# Mutating a minibinder against a hemerythrin HHE cation-binding protein

An arginine stands on one helix of the target, offering a charged tip for salt bridges and a long aliphatic stem for nonpolar contact. Nearby lie a hydrophobic patch and a loop rich in hydrogen-bonding groups. The target is a hemerythrin HHE cation-binding protein from an Oxalobacteraceae bacterium, and its partner is a helical minibinder of 85 residues. All structures here are predicted, and each effect comes from comparing computed interfaces, with nothing measured.

Target sequence: MDAAKKRRVSVRPIFAYMETDHKRCNTLFAQLVARIEVREWEPAEATLKCLSQALATHLAREEDVLFPAFEQATGSRTGPTHVMRLEHKYVRAIVSRLNNAVEQHDANDFFGHADILRIMLEQHHLKEETILYVMIDRILSGQQGEIIDAMDAVDAINALNIINSIE

Starting binder sequence: QKKKKKEKKKEIEKEAEEELKRERGQYEKALSSLSADELKFFIQAAKDWLPALEADGGGDNPNAIVVKVYLRFLIELAEEVLKKQ

Co-folded model of the target and the binder:
Amino acid sequence: MDAAKKRRVSVRPIFAYMETDHKRCNTLFAQLVARIEVREWEPAEATLKCLSQALATHLAREEDVLFPAFEQATGSRTGPTHVMRLEHKYVRAIVSRLNNAVEQHDANDFFGHADILRIMLEQHHLKEETILYVMIDRILSGQQGEIIDAMDAVDAINALNIINSIE
Amino acid sequence: QKKKKKEKKKEIEKEAEEELKRERGQYEKALSSLSADELKFFIQAAKDWLPALEADGGGDNPNAIVVKVYLRFLIELAEEVLKKQ
């Protein structure tokens, strides 16, 4: 059974789906750090592009699909999802600073921002994986298939938005 | 009408609490894998989220009731785990 299929049939399919997304982003981030450590700037630029795309898709899955489903189900917009949306802004800002550091080939600036991002992502993912995703799987029981299908579709929408934003 | 809504809310809370009692071991195991610093961060985050959910209103929404019960349960359990460290 492939990983995507396993996620859809698990006891906690939303958690499994999003944990895989987190692992993908974490792997790309670790690869980026390793490439800057040895000053492989061209491979680092390619990895940063992959990381930025993976993060953009992941955050969009949450912001456009998962968080609205939670907010609609609970009637709450000021709870956990509000906090997570604010933290997404900080993640995007730090990634922008990583991009600038890589463009300037400034390893020290990169490592400073990378340490901040590492800590922020660890804490952000901890809250999501231990509290938020588990609650979502419970309260949206029976809807997980529709939610996963919608999150899968975000990849296609993100690709179109990237093409349209070249201008 | 108030009395009926209050009884339904208590029923939802009781069912969620009973389910959490059955699942307590798996939550305790997951929380015990966290460092003391991670537990402190987790507890503060859950404590911040609980009053925000209460402020939205939706005391009658069954899902909001379940989420609040879960947050209170997780806070208490995480504090117990932290105390043992």
């Amino acid at each position: 059974m492939d990983a995507a299929k396993k996620r859809r049939v698990s006891v906690r399919p939303i958690f499994a789906y999003m944990e895989t997304d987190h692992k993908r982003c974490n792997t790309l981030f670790a690869q980026l750090v390793a490439r800057i450590e040895v000053r492989e700037w061209e491979p680092a630029e390619a990895t940063l592009k992959c990381l930025s795309q993976a993060l953009a898709t992941h955050l969009a899955r949450e912001e456009d699909v998962l968080f609205p489903a939670f907010e609609q189900a609970t009637g709450s917009r000021t709870g956990p999802t509000h906090v997570m949306r604010l933290e997404h802004k900080y993640v995007r800002a730090i990634v922008s600073r990583l991009n600038n550091a890589v463009e300037q080939h400034d390893a020290n600036d990169f490592f400073g921002h990378a340490d901040i991002l590492r800590i922020m992502l660890e804490q952000h993912h901890l809250k999501e994986e231990t509290i938020l995703y588990v609650m979502i799987d419970r309260i949206l029981s029976g809807q997980q298939g529709e939610i996963i299908d919608a999150m899968d579709a975000v990849d296609a929408i993100n690709a179109l938005n990237i093409i349209n934003s070249i201008e | 009408q108030k009395k009926k809504k209050k009884e339904k809310k208590k029923e939802i809370e009781k069912e969620a609490e009973e389910e959490l009692k059955r699942e307590r071991g798996q939550y305790e195991k997951a929380l015990s894998s966290l460092s003391a610093d991670e537990l402190k961060f987790f507890i503060q985050a859950a404590k911040d989220w609980l009053p925000a959910l209460e402020a939205d209103g939706g005391g009658d929404n069954p899902n909001a009731i379940v989420v609040k019960v879960y947050l209170r349960f997780l806070i208490e359990l995480a504090e117990e785990v932290l105390k043992k460290q």

The arginine is target R138, which pairs with E19 and E23 on binder helix 1. Helix 2 lays F41, F42 and W49 against the target helix carrying K127 and I131, and brings D56 to the target loop at S76 to T78. Helix 3 covers target M135 and I139. Each trial mutates the best design so far, called the reference, and is judged against it. All mutations are in the binder.

## Trial 1: A52G and Y70F

In helix 2, A52 makes a backbone hydrogen bond to target T78. In helix 3, Y70 rests against target M135. Scoring A52G with Y70F suggests far better binding to the target, and this variant becomes the reference.

G52 keeps the hydrogen bond, which needs no side chain. Binder F70 now reaches target V134 and R138 as well as M135. Binder L20, F41 and W49 also gain contacts with target R138, L126 and M135, respectively. Without its hydroxyl, the ring may settle more easily onto this largely nonpolar surface, although the effects of the two mutations cannot be separated.

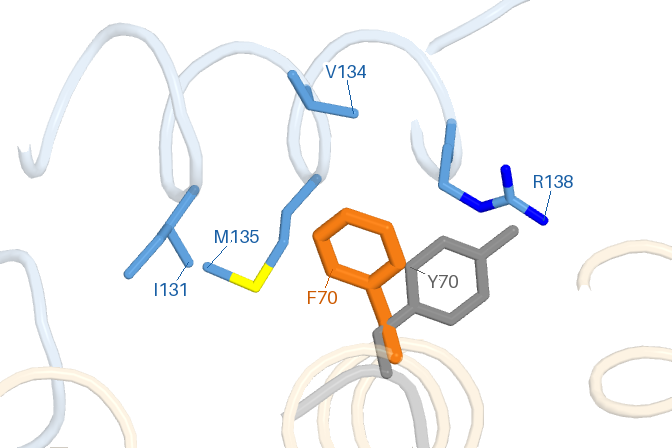
Y70F beside target I131, V134, M135 and R138, with the old side chain in gray, the new one in orange and target residues in blue. These views use one predicted model apiece and draw its polar contacts as dashes; the text goes by what most predictions agree on, which may be fewer bonds.

## Trial 2: L34M, N63E and L71I

The loop residue L34 grazes target L126. In helix 3, N63 hydrogen-bonds to the backbone of target A73 and lies against A73, T74 and I139, while L71 meets target M135. For predicted binding, the combination of L34M, N63E and L71I is strongly detrimental, so the reference stands.

M34 finds target T130, but E63 loses its hold on A73, and I71 leaves M135 for a faint contact with target I131. Glutamate lacks the amide NH₂ that lets asparagine donate to a backbone carbonyl, which may explain part of the loss.

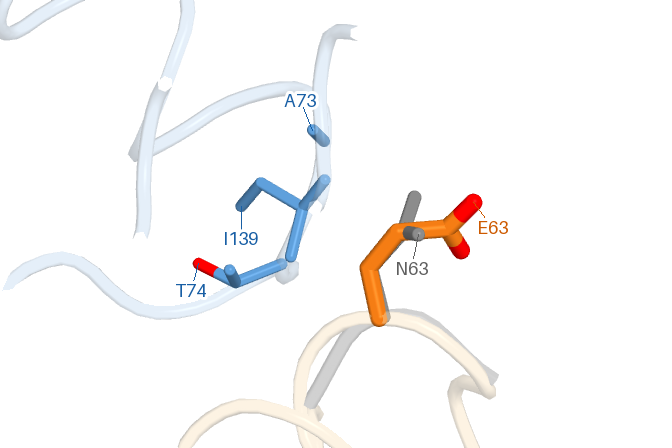
N63E with target A73, T74 and I139.

## Trial 3: W49S and N63E

W49S alters the helix 2 tryptophan that spans target P80, K127, I131, L132 and M135, and N63E again replaces the partner of target A73. Relative to the reference, the pair greatly weakens the modelled association and is discarded.

The prediction cannot place this binder reliably, so its new contacts are unknown. Serine is much too small to cover the surface under an indole ring, and probably leaves a hydrophobic gap. N63E may also contribute.

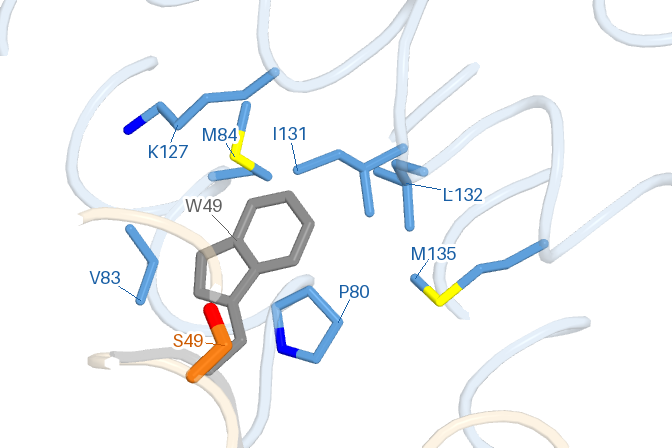
W49S laid onto the reference pose, among target P80, V83, M84, K127, I131, L132 and M135.

## Trial 4: Y27F, L53F and V67Q

Y27 in helix 1 hydrogen-bonds to target R138, and L53 in helix 2 touches target G79 and P80. V67 in helix 3 sits among target F70, M135 and I139. Introduce Y27F, L53F and V67Q, and what you get is a steep decline in predicted binding. The reference is retained.

Again, no dependable pose emerges. Glutamine would put a polar amide in a hydrophobic patch, a plausible penalty, but the lost hydroxyl at position 27 and the added bulk at 53 are mixed into the same result.

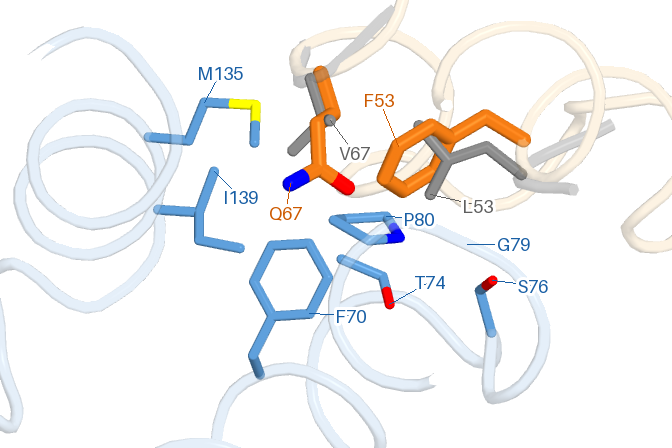
V67Q and L53F laid onto the reference pose, with target F70, T74, S76, G79, P80, M135 and I139.

## Trial 5: D56F and V67W

D56 in helix 2 hydrogen-bonds to target S76 and T78 and to the backbone of R77 and T78. V67 occupies the patch around target M135. Scoring D56F with V67W suggests much poorer binding, and neither is kept.

The binder shifts position. W67 contacts target F70, P80, I131 and M135, but F56 has no stable partner, and binder L53 leaves target G79 and P80. A phenyl ring cannot reproduce the hydrogen bonds of aspartate, and the large tryptophan may push the binder out of place.

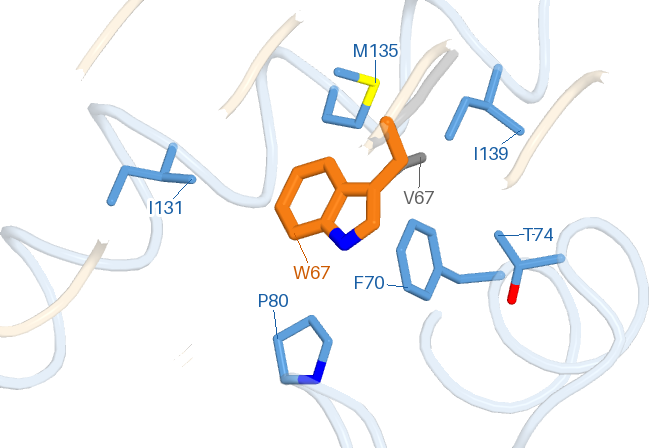
V67W with target F70, T74, P80, I131, M135 and I139.

## Trial 6: E23D and D56N

E23D shortens a side chain that forms a salt bridge with target R138. D56N neutralizes the one bonded to the target loop at S76 to T78. For computed binding, the pair is highly detrimental, leaving the reference in place.

D23 scarcely reaches R138, and N56 only brushes T78. A new backbone hydrogen bond from binder G52 to target S76 does not compensate. Both mutations are conservative, yet polar interactions depend on detail: the salt bridge probably needs the length of glutamate, and the loop's donors probably prefer a carboxylate to an amide.

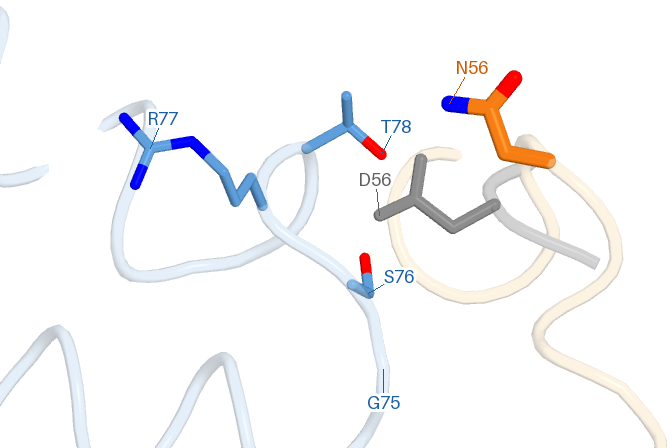
D56N beside target G75, S76, R77 and T78.

## Trial 7: L20V and F42Y

L20 in helix 1 leans on target R138, and F42 in helix 2 covers target T130 and I131. Relative to the reference, L20V with F42Y is predicted to weaken the association sharply. Both are dropped.

The shorter V20 nearly loses R138, while Y42 keeps the neighbors that phenylalanine had. Farther away, binder D56 loses hydrogen bonds to target S76 and T78. A small change in seating may be transmitted along the helix, but the local contacts do not clearly explain so large an effect.

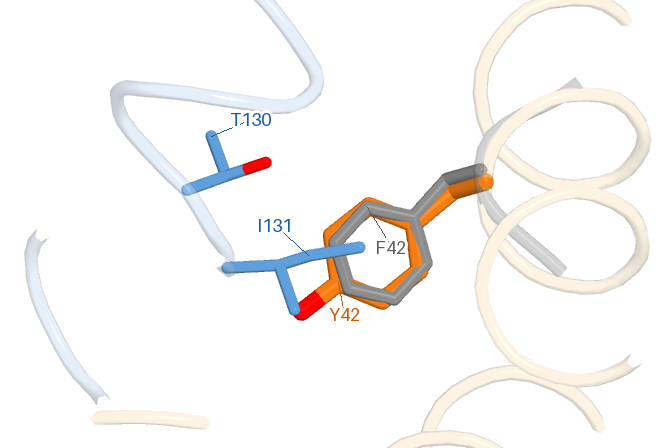
F42Y against target T130 and I131.

## Trial 8: L53E and A55M

In helix 2, L53 lies against target G79 and P80, and A55 just reaches target T78. Introduce L53E and A55M, and the result is essentially no shift in predicted binding. The reference stays as it is.

Neither new side chain holds a lasting contact. Binder W49 loses target M135, and the hydrogen bonds from binder G52 to target T78 and from binder D56 to target S76 disappear. These interactions, along with those of L53, appear to be dispensable in this setting.

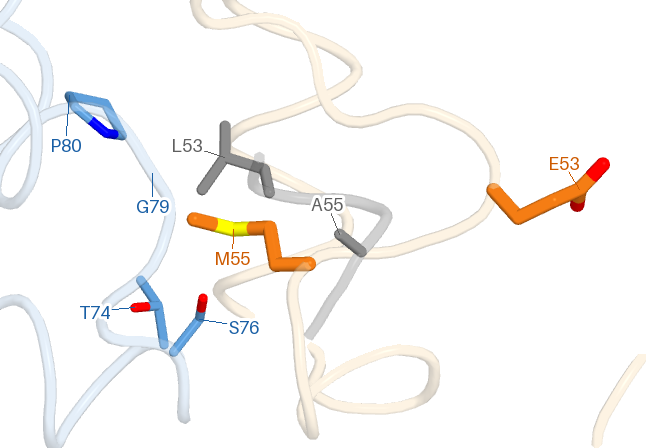
L53E and A55M near target T74, S76, G79 and P80, with the reference binder laid onto the new pose.

## Trial 9: G52N and V67T

G52 bonds through its backbone to target T78, and V67 touches target F70, M135 and I139. Scoring G52N with V67T suggests far poorer binding, so the variant is set aside.

N52 preserves the backbone bond. T67 retains only M135, and binder W49 loses its contact with that methionine. Threonine has nearly the shape of valine but exchanges a methyl for a hydroxyl. Together with V67Q, this hints that the patch disfavors polar groups, although neither mutation is tested alone.

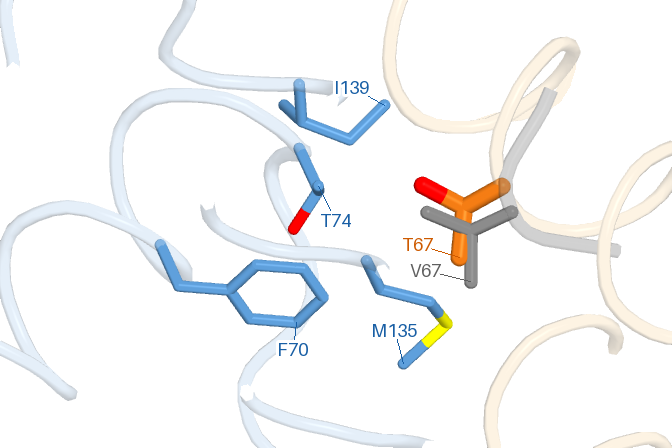
V67T with target F70, T74, M135 and I139.

## Trial 10: E23S and L53N

E23S replaces a salt-bridge partner of target R138, and L53N replaces the leucine beside target G79 and P80. For modelled binding, the pair is severely detrimental and is not carried forward.

Neither S23 nor N53 stays in touch with the target, and binder D56 loses its bonds to the backbone of target R77 and T78. Since position 53 gives up its contacts at little cost in trial 8, the missing salt bridge and the loosened grip on the loop are the likelier causes.

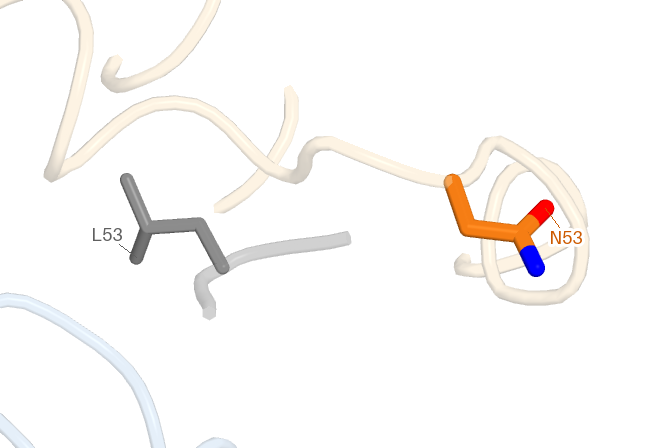
L53N with the reference binder laid onto the new pose and no target residue near enough to draw.

## Trial 11: E19F and D56S

E19 in helix 1 pairs with the charge of target R138, while D56 engages the target loop from S76 to T78. Compared with the reference, E19F with D56S greatly weakens the predicted association. The reference is unchanged.

F19 lies against R138 but cannot form a salt bridge, and S56 reaches only S76. Binder L20, F41 and W49 also lose contacts with target R138, L126 and L132, respectively. Both new residues still touch the target, but apparently cannot together replace the original carboxylates.

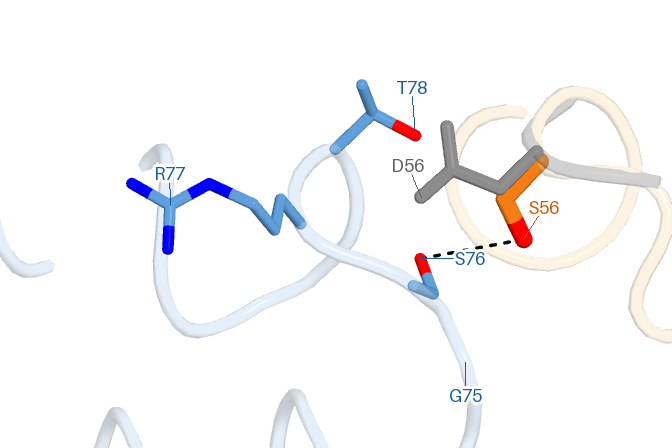
D56S beside target G75, S76, R77 and T78.

## Trial 12: G52R and G58N

G52 offers target T78 only a backbone hydrogen bond, and G58, in the loop after helix 2, skims target T74. Introduce G52R and G58N, and what you get is an improvement in predicted binding. This variant becomes the reference.

R52 keeps the backbone bond and lays its side chain along target T78 and V83. N58 hydrogen-bonds to the backbone of target T74, and binder D56 gains contact with target R77. The new side chains seem to extend the interface without disturbing its existing bonds, and either or both may account for the gain.

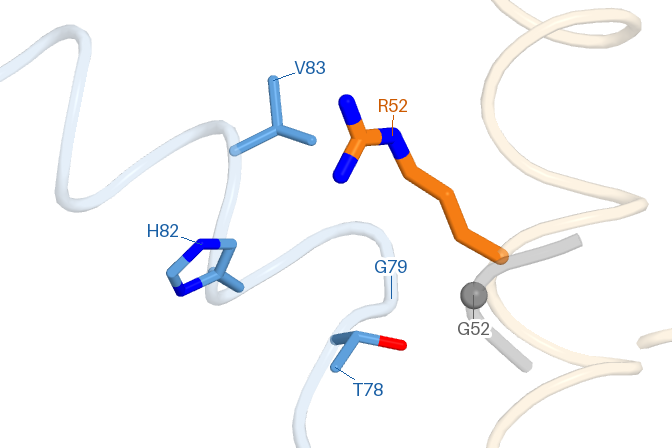
G52R with target T78, G79, H82 and V83.

## Trial 13: W49F and L53F

W49 now touches target P80, M84, K127, I131, L132 and M135, and L53 remains beside target G79 and P80. Scoring W49F with L53F suggests poorer binding, so the reference holds.

F49 keeps much of the site and adds target V83, but loses L132 and M135. F53 spreads over target F70, T74, S76 and P80, while binder N63 no longer packs against target A73. The smaller ring probably fills the tryptophan site less well, and the wider reach of F53 does not guarantee a better fit.

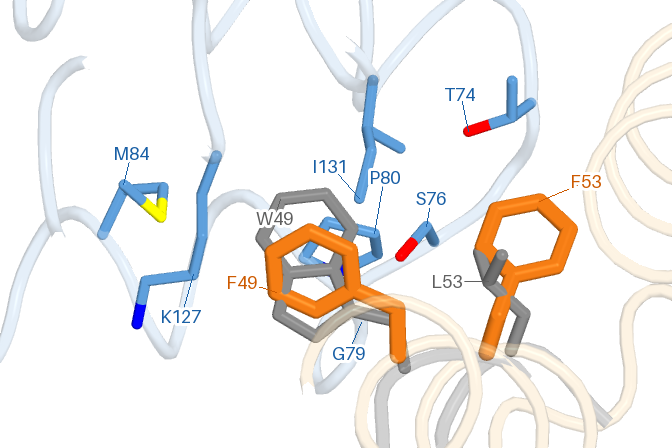
W49F and L53F with target T74, S76, G79, P80, M84, K127 and I131.

## Trial 14: Y27F, F41I and V67A

Y27 hydrogen-bonds to target R138, and F41 in helix 2 lies across target Q123, L126 and K127. V67 now contacts target T74, M135 and I139. For predicted binding, the combination of Y27F, F41I and V67A is beneficial, and it gives the new reference.

F27 loses the hydrogen bond and only grazes target R12, V134 and R138. I41 keeps the same neighbors, and A67 touches M135 alone. Binder Q26, W49 and V66 also lose interactions with target R12, M135 and I139, respectively. The contacts therefore do not explain the gain, though smaller nonpolar side chains may let the helices sit more comfortably. Y27F also appears in trial 4, which shows why a mutation cannot be judged from one combination.

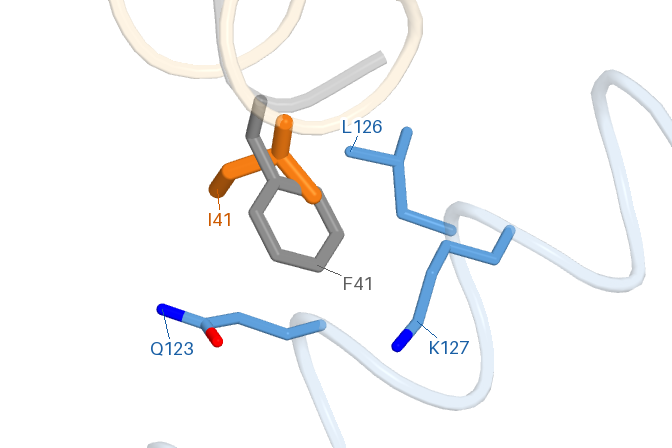
F41I against target Q123, L126 and K127.

## Trial 15: E19A, E23Q and A64V

E19 and E23 form salt bridges with target R138, and A64 in helix 3 rests on target T74. Relative to the reference, E19A, E23Q and A64V greatly weaken the computed association, and none is adopted.

No new residue keeps a stable contact. Binder D56 also loses part of its hold on target R77 and T78, and binder N61 no longer lies against target T74. Glutamine has the length of glutamate without its charge, suggesting that charge matters near R138, although added bulk at position 64 may also unseat the binder.

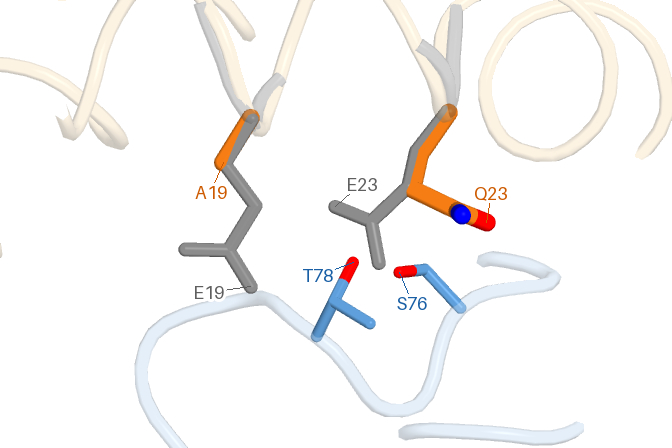
E23Q and E19A with the reference binder laid onto the new pose and target S76 and T78 drawn.

## The final design

The best design overall comes from trial 14 and differs from the start by Y27F, F41I, A52R (by way of glycine), G58N, V67A and Y70F. It is predicted to bind far better than the starting design, and its interface is modelled with confidence.

Final binder sequence: QKKKKKEKKKEIEKEAEEELKRERGQFEKALSSLSADELKIFIQAAKDWLPRLEADGNGDNPNAIVAKVFLRFLIELAEEVLKKQ

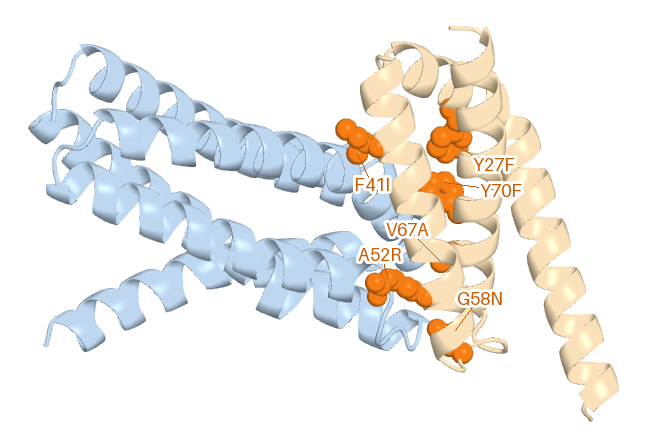
The final complex, with the target in pale blue, the binder in pale orange and the side chains that differ from the start as orange spheres.

## What this target wants from a binder

Because every trial combines mutations, preferences at single positions are inferences. The predictions favor a hydrophobic center built on binder W49, set between target P80, M84, K127 and I131. Around it they favor nonpolar side chains: isoleucine or phenylalanine at 41, phenylalanine at 42 and 70, leucine at 71, and a small alanine or valine at 67, facing target M135.

On either side of this center, they favor precise polar contacts. Glutamates at 19 and 23 pair with target R138, aspartate at 56 grips the target loop at S76 to T78, and asparagine at 63 bonds to the backbone of target A73. Arginine at 52 and asparagine at 58 together extend this edge, while the contacts of position 53 appear less important.

The predictions disfavor designs that shorten or neutralize the acidic side chains at 19, 23 and 56, shrink W49, replace N63 with glutamate, or put a polar or very large residue at 67.